Mutating a minibinder against an Aeromonas CesT family chaperone

The target is a CesT family type III secretion system chaperone from Aeromonas.

Target sequence: MSLGSDGHCRVPFGQDGECLVEVPDNDELQVCYLYIPLLRLPDDAASQLQLTRSALELNMFGLATGGSQISLDSRSNHLMLTFSSLVEMLDSTLFMQTLGEFLDLGVTLQAQLQSVLAQQKSPSQPSPLSGVIIPC

Starting binder sequence: MSKKQKKLLKKRLMSAAAFAAAMFRKKKGRPLSEEELKEIVESAKKLYRRYADEDEDDEEFFEDLYNFLSQ

Co-folded model of the target and the binder:
């Protein structure tokens, strides 16, 4: 059975979003990638700086172990949650479990980044990033 | 969980399970066995249970999912 796609699939995510699942065609090494758009970066530089700083801090504190991270997709100007794993390291149970955890993390991070954006718009200029820091 | 939210979750599970079946069929170079397909369906059930308690309509969905993957 085939989905009719060339090694990729879109899984509904949240209300109107999608998670992209893909295994690029490669003769040697098969890697499964997961992607969720988290937030489109706003146009103003101060907000972009705050949001990208927050993303780097979240990466440092360990977005769920096992290969997840926040990245910038410059083509769409989005912060993206990404995951990758060799297909040879997966079985169907681990894939489905990983996908579920990845989707839950995506929802959590969308909310956290929106909160950073909302804080940025309220005051006229302290650096509010500490309000988003995950406790250590 | 609302009826609309359950429908979306089931659509998500259908897409994910179908992709998993296709990916592992390609990896193995052969059709998946009944046991392998049942493992995918059981993983989908486990994922569903993170969000909702199963009811009688949900049992039918998972039977339909298995049949879909078996085609």
């Amino acid at each position: 059975m085939s989905l009719g796609s060339d090694g990729h699939c879109r899984v509904p995510f949240g209300q109107d979003g999608e998670c992209l699942v893909e295994v690029p065609d490669n003769d040697e090494l098969q890697v499964c990638y997961l992607y969720i758009p988290l937030l489109r970066l706003p146009d103003d530089a101060a907000s972009q700086l705050q949001l990208t700083r927050s993303a780097l801090e979240l990466n440092m504190f360990g977005l769920a172990t096992g290969g997840s991270q926040i990245s910038l997709d410059s083509r769409s100007n989005h912060l993206m949650l990404t995951f990758s794993s060799l297909v040879e390291m997966l079985d169907s149970t681990l894939f489905m479990q990983t996908l579920g955890e990845f989707l839950d993390l995506g929802v959590t991070l969308q909310a956290q980044l929106q909160s950073v954006l909302a804080q940025q718009k309220s005051p006229s200029q302290p650096s509010p990033l500490s309000g988003v820091i995950i406790p250590c | 969980m609302s009826k609309k939210q359950k429908k979306l979750l089931k659509k998500r599970l259908m897409s994910a399970a179908a992709f998993a079946a296709a990916m592992f069929r390609k990896k193995k170079g052969r059709p998946l066995s009944e046991e392998e397909l049942k493992e995918i369906v059981e993983s989908a059930k486990k994922l569903y249970r993170r969000y909702a308690d199963e009811d009688e309509d949900d049992e039918e969905f998972f039977e339909d999912l298995y049949n879909f993957l078996s085609q």

Every structure here is a prediction, and every statement about binding is inferred from those structures rather than measured.

Phe68→Pro/Gln71→Trp ranks far lower than the starting design, which is our first template. In the binder's third helix, Phe68 grazes the target's Met1. Proline loses that contact, and the terminal tryptophan only brushes Met1 in its place. Further away, binder Arg12 gains target Phe13 and binder Phe19 loses target His8. These shifts seem too small to explain the drop, though proline may disrupt the helix.

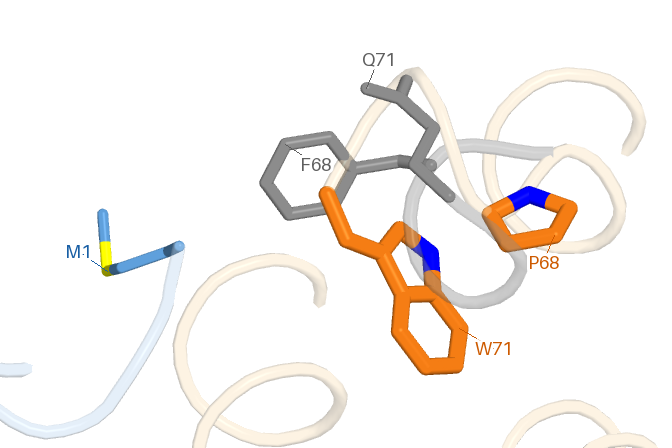
Phe68→Pro/Gln71→Trp near target Met1, with the old binder laid onto the new pose; in the close-ups, old side chains are gray, new ones orange and target residues blue. Dashes in these pictures mark polar contacts in a single prediction; only those that persist from model to model count as bonds in the text.

Phe24→Leu/Arg50→Gln has a strongly negative predicted effect, and the binder can no longer be placed reliably. In the template, Phe24 on the first helix lies against the target's Leu90, Asp91, Ser92 and Phe95, while Arg50 on the second forms a salt bridge with target Asp104. Leucine offers less surface and glutamine has no charge, so either could be responsible.

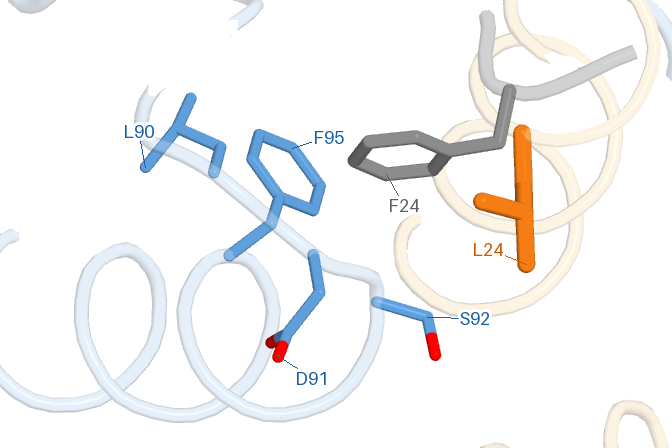
Phe24→Leu with target Leu90, Asp91, Ser92 and Phe95.

Ala22→Leu/Leu69→Ile ranks lower than the template. Neither original residue, in the first and third helices respectively, makes a steady target contact. The new Leu22 just reaches target Leu3, and Ile69 still contacts nothing. Meanwhile binder Phe19 loses Leu3 and binder Arg12 loses target Leu103, so a marginal contact may have come at the expense of better ones.

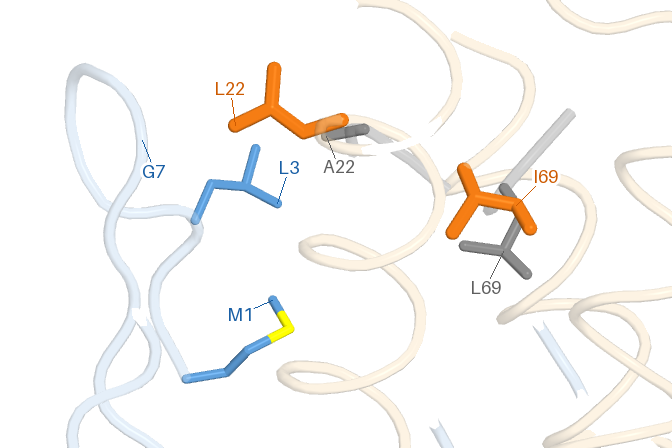
Ala22→Leu/Leu69→Ile with target Met1, Leu3 and Gly7.

Lys27→Arg/Ala44→Arg is predicted to be very harmful, leaving the docking uncertain. The template's Lys27, in the first helix, rests on target Val87 and hydrogen bonds to the backbone of Val87 and Leu90. Ala44, in the second, lightly touches target Met96. Arginine may not reproduce the lysine's geometry, or it may be too large and polar beside the methionine.

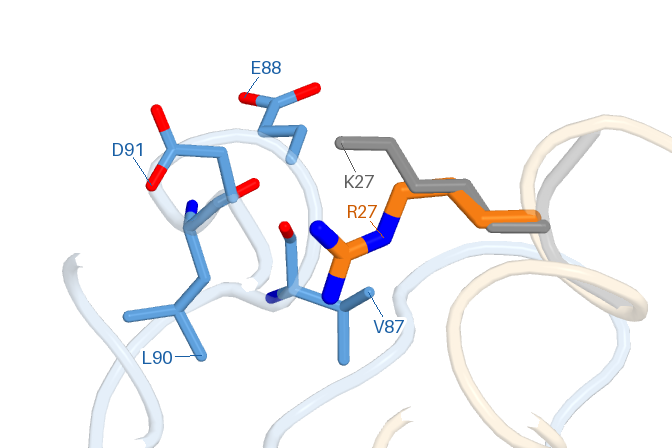
Lys27→Arg near target Val87, Glu88, Leu90 and Asp91, with the variant laid onto the earlier design's pose.

For Glu39→Leu/Ile40→Lys, the predicted effect is strongly negative, and no dependable complex emerges. Both positions are in the binder's second helix near target Ser92, which Ile40 leans on and Glu39 only skims. The pair swaps the order of a charged and a hydrophobic residue, which could upset how this helix sits against the target or the rest of the binder.

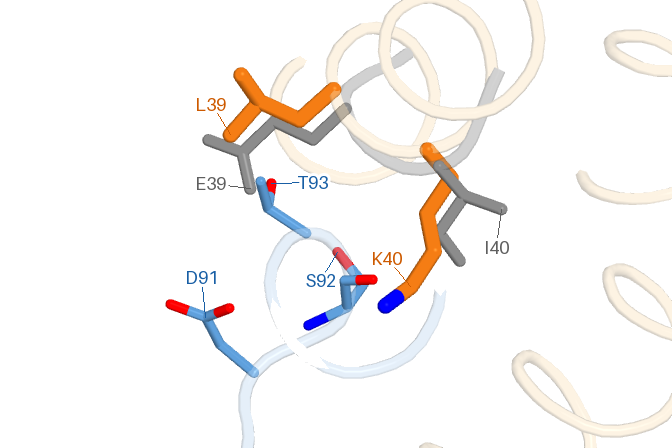
Glu39→Leu/Ile40→Lys near target Asp91, Ser92 and Thr93, with the variant laid onto the earlier design's pose.

Phe19→Leu/Arg50→Met ranks far lower, with no trustworthy placement. From the binder's first helix, Phe19 fills a largely hydrophobic site formed by target Leu3, Gly7, His8, Cys9, Val21, Val23 and Phe95. Leucine probably fills it less well, but methionine at position 50 also gives up the salt bridge to target Asp104, and the two costs cannot be separated.

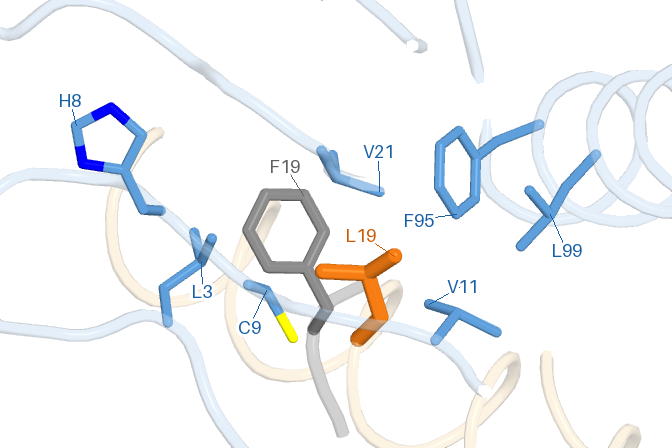
Phe19→Leu with target Leu3, His8, Cys9, Val11, Val21, Phe95 and Leu99.

Phe24→Leu/Phe68→Tyr is predicted to be very harmful, and the binding mode is again unresolved. Tyrosine adds just a hydroxyl to a binder residue that hardly meets target Met1, whereas leucine removes the ring lying against target Leu90, Asp91, Ser92 and Phe95. Having now appeared in two such variants, Phe24→Leu is the likelier cause, although neither isolates it.

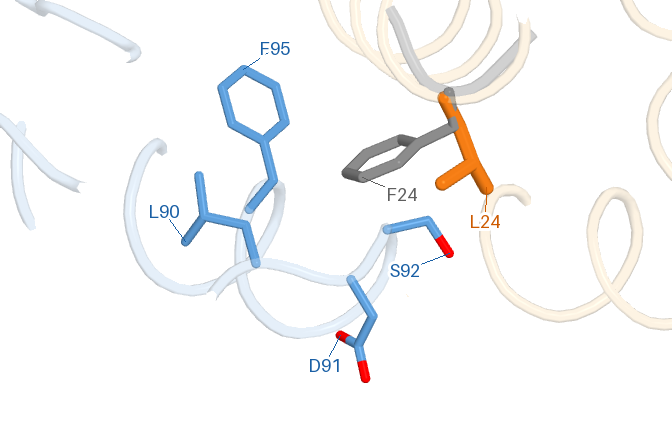
Phe24→Leu beside target Leu90, Asp91, Ser92 and Phe95.

With Phe19→Tyr/Ser43→Pro, the design ranks far lower and has no reliable pose. Tyrosine brings a hydroxyl into the hydrophobic site around target Cys9, Val21 and Val23. Binder Ser43 normally hydrogen bonds to target Thr93 and touches Met96. Proline cannot make that side-chain bond and is likely to distort the second helix, so both mutations are suspect.

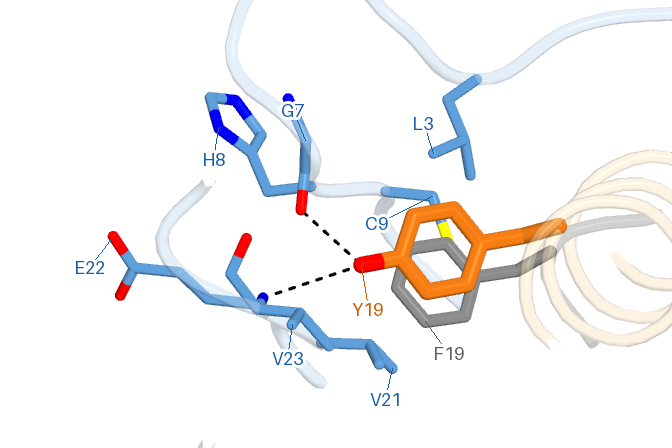
Phe19→Tyr with target Leu3, Gly7, His8, Cys9, Val21, Glu22 and Val23.

The predicted effect of Glu39→Gln/Ala44→Leu is strongly negative, with the binder's position left in doubt. These second-helix residues make only glancing contacts, Glu39 with target Ser92 and Ala44 with target Met96, which do little to explain the result. Both larger residues tried at position 44 occur in much lower-ranking variants, so space there may be tight, but each came with another mutation.

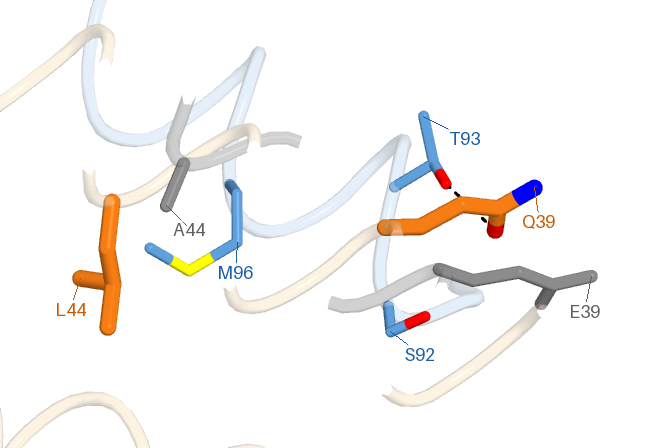
Glu39→Gln/Ala44→Leu with target Ser92, Thr93 and Met96.

Ala16→Lys is predicted to be very harmful, and on its own it leaves the complex ill defined. Ala16 sits on the binder's first helix with its methyl group against target Met96. A long, charged side chain probably finds neither room nor a partner on this hydrophobic surface.

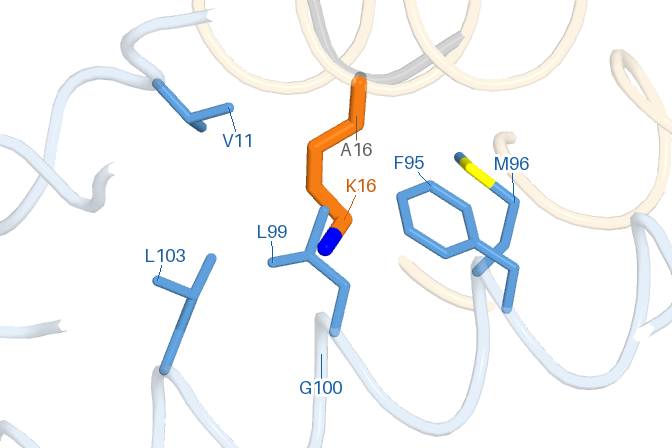
Ala16→Lys near target Val11, Phe95, Met96, Leu99, Gly100 and Leu103, with the variant laid onto the earlier design's pose.

Leu8→Ile ranks higher and becomes the template. Leu8, early in the binder's first helix, has no steady contact with the target, while isoleucine makes a faint one with Gly14 in a target loop. That is too little to explain the gain, though it shows that the loop is within reach.

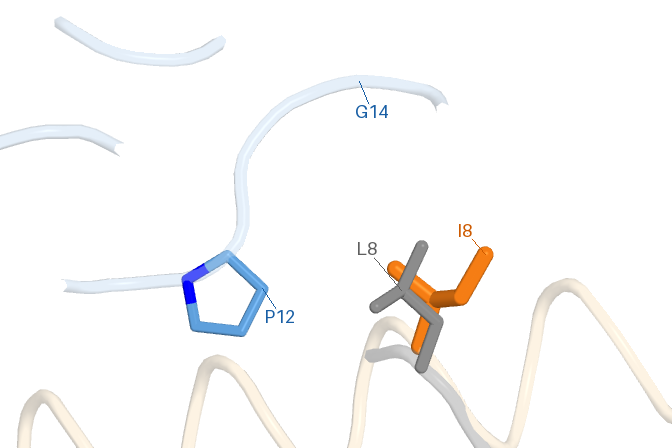
Leu8→Ile with target Pro12 and Gly14.

Leu47→Lys has a strongly negative predicted effect, and the pose becomes unreliable. In the current template, Leu47 extends from the second helix onto target Met96. As at binder position 16, the likely problem is a charge placed where the methionine would favor a nonpolar neighbor.

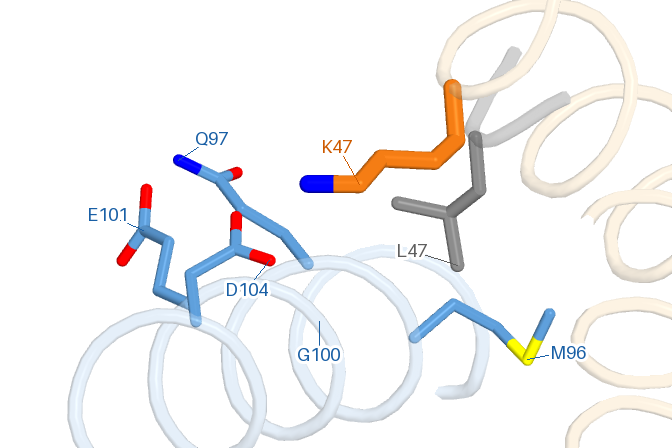
Leu47→Lys with target Met96, Gln97, Gly100, Glu101 and Asp104.

Ile8→Arg/Ala20→Leu is predicted to be helpful, and both mutations pass into the template. Where isoleucine only brushed target Gly14, arginine hydrogen bonds to the backbone of Phe13, Gly14, Gln15 and Gly17 and lies along Gln15 and Asp16. Its guanidinium group is well suited to a loop's exposed carbonyls. Further along the first helix, Leu20 keeps alanine's contact with target Phe95 and adds Ser92 and Met96. Binder Ser43 also gains Ser92, while binder Phe19 loses Leu3 and Phe95, and binder Ala22 loses Leu3. Either mutation, or both, could account for the improvement.

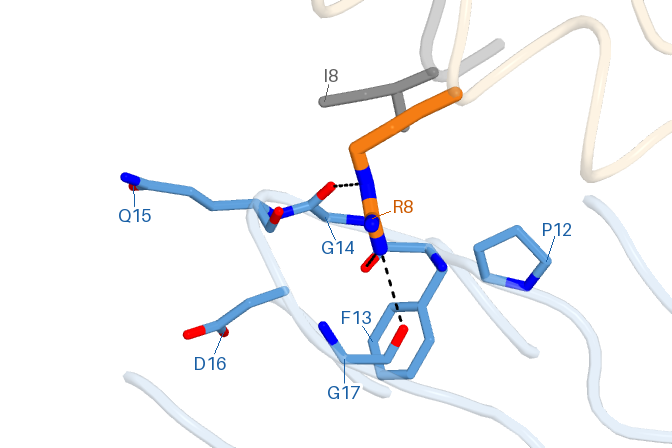
Ile8→Arg with target Pro12, Phe13, Gly14, Gln15, Asp16 and Gly17.

Tyr51→Ser ranks far lower than this template. Tyr51, in the binder's second helix, rests against target Asp104 and hydrogen bonds to it, whereas serine makes no lasting target contact. Both residues carry a hydroxyl, so what seems to matter is the ring, which supplies surface and holds that hydroxyl within reach of the aspartate.

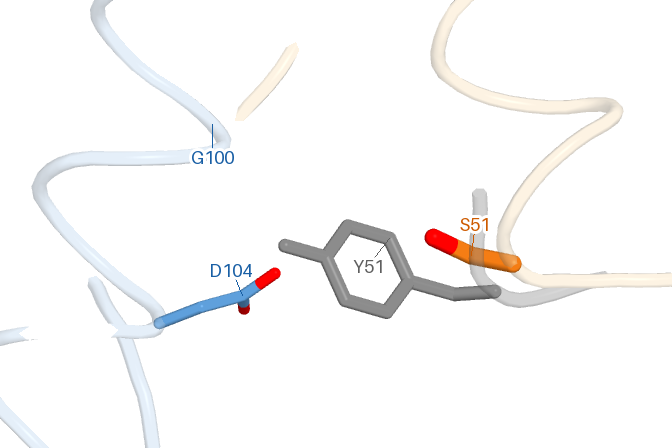
Tyr51→Ser with target Gly100 and Asp104.

Ala16→Ser/Phe24→Met is predicted to be very harmful and yields no convincing complex. Serine puts a polar group where the binder's alanine meets target Met96. Methionine replaces the rigid ring of binder Phe24, now resting on target Asp91, with a flexible chain. Both fit the earlier results at these positions, and this variant cannot apportion the blame.

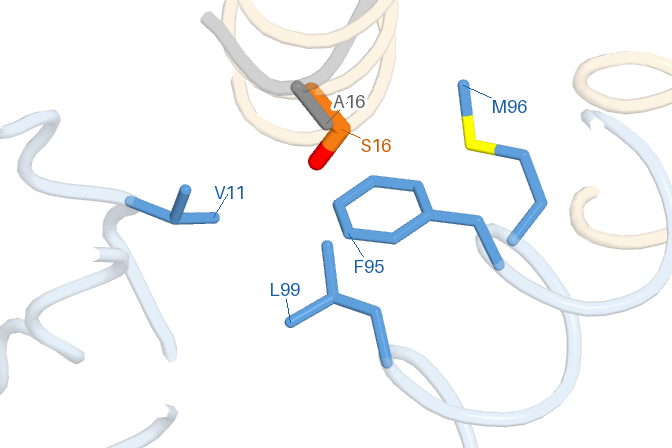
Ala16→Ser with target Val11, Phe95, Met96 and Leu99.

For Phe19→Tyr/Arg50→Met, the predicted effect is strongly negative and the docking is uncertain. The template's Phe19 contacts target His8, Cys9, Val21, Glu22 and Val23, a site that may not accommodate a hydroxyl. Its Arg50 lies across target Gly100 and Glu101 and pairs with Asp104, an acidic stretch where methionine offers no complementary charge. Each mutation has appeared in a much lower-ranking variant before, but never alone.

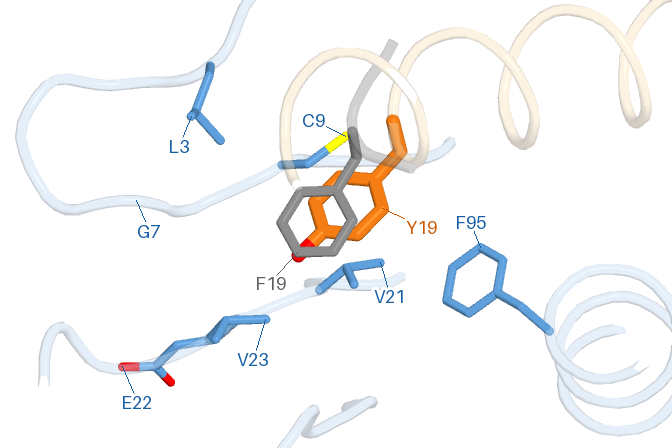
Phe19→Tyr with target Leu3, Gly7, Cys9, Val21, Glu22, Val23 and Phe95.

Arg12→Lys ranks far lower, and the binder loses its well-defined placement. From the first helix, Arg12 lies against target Val11, Pro12, Phe13 and Leu103 and hydrogen bonds to the backbone of Pro12. Keeping the positive charge is evidently not enough. Lysine's compact ammonium group may be harder to accommodate among these nonpolar residues than arginine's flat guanidinium.

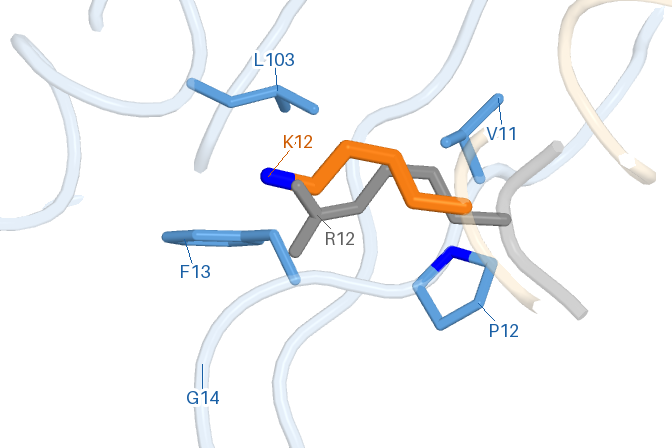
Arg12→Lys with target Val11, Pro12, Phe13, Gly14 and Leu103.

Arg12→Met/Ser15→Ile has a positive predicted effect and becomes the template. Methionine keeps the contacts with target Val11, Pro12 and Leu103, giving up Phe13 and the backbone hydrogen bond. One helical turn along, binder Ser15 only skimmed target Cys9 through Pro12, whereas isoleucine settles against Cys9, Val11 and Pro12. The credit cannot be divided, but arginine's charge and hydrogen bond are dispensable in this pairing. Taken with the lysine result, that suggests this patch mainly favors nonpolar packing.

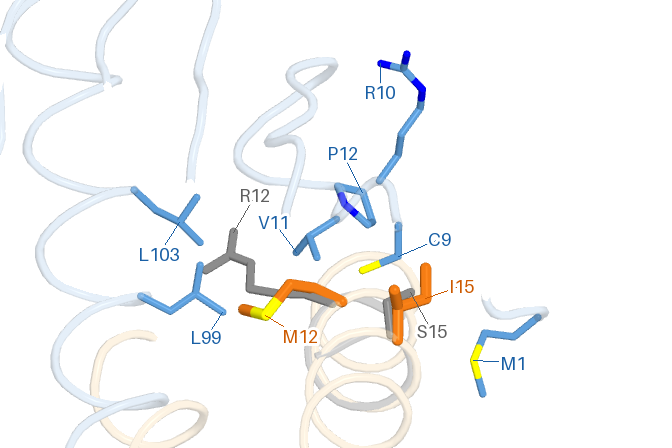
Arg12→Met/Ser15→Ile with target Met1, Cys9, Arg10, Val11, Pro12, Leu99 and Leu103.

Ile40→Val is predicted to be harmless, ranking about level with the template, which keeps its isoleucine. Both side chains make only light contact with target Ser92 from the second helix. Valine preserves the branched, hydrophobic character, and the missing carbon seems to matter little.

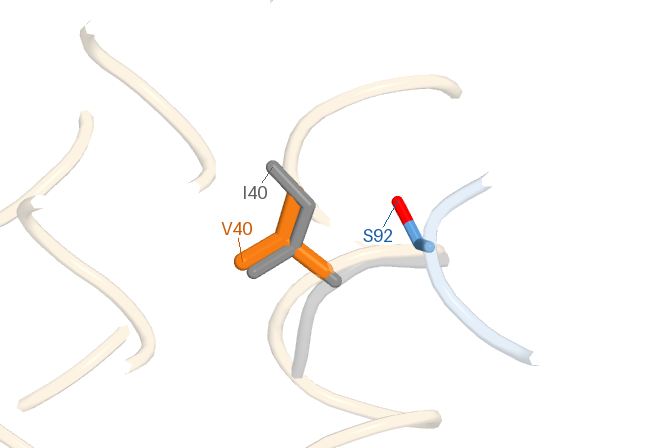
Ile40→Val with target Ser92.

The best design overall carries Leu8→Arg/Arg12→Met/Ser15→Ile/Ala20→Leu, all in the first helix. It ranks far higher than the starting design, and its interface is predicted with confidence.

Final binder sequence: MSKKQKKRLKKMLMIAAAFLAAMFRKKKGRPLSEEELKEIVESAKKLYRRYADEDEDDEEFFEDLYNFLSQ

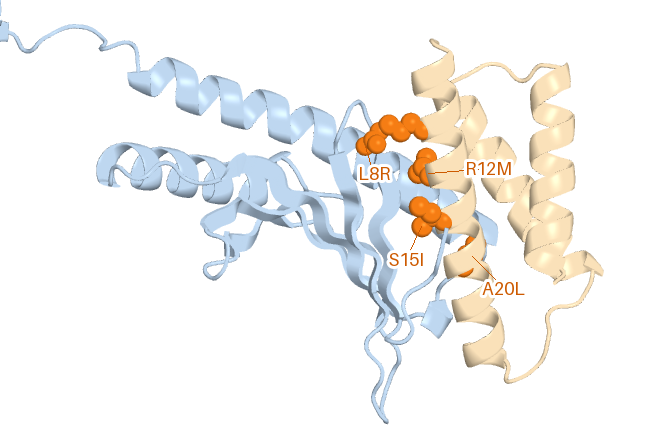
The whole final complex, with the target pale blue, the binder pale orange and the side chains that differ from the start as orange spheres.

For this target, the predictions favor a first helix with a largely hydrophobic face. Binder Met12 and Ile15 cover the target's Cys9, Val11, Pro12 and Leu103, Phe19 occupies the site around target Cys9, Val21 and Val23, and Met23 meets target Val23 and Val87. Binder Leu20 and Phe24 cover the target stretch from Leu90 to Met96. Beside target Met96, the models favor a small nonpolar residue at binder position 16 and a larger one at 47.

Polar contacts border this face. Binder Arg8 reaches the backbone of the target's Phe13 to Gly17 stretch, Lys26 pairs with target Asp25, and Lys27 lies against target Val87 and Glu88. From the second helix, Arg50 and Tyr51 both engage target Asp104, which appears to suit long side chains offering a positive charge or a hydrogen bond donor.

The predictions argue most clearly against lysine at binder positions 12, 16 and 47, and against shortening Tyr51 to serine. Less certainly, because the evidence comes from paired mutations, they favor keeping Phe19, Phe24 and Arg50, leaving position 44 small, and avoiding proline in the helices.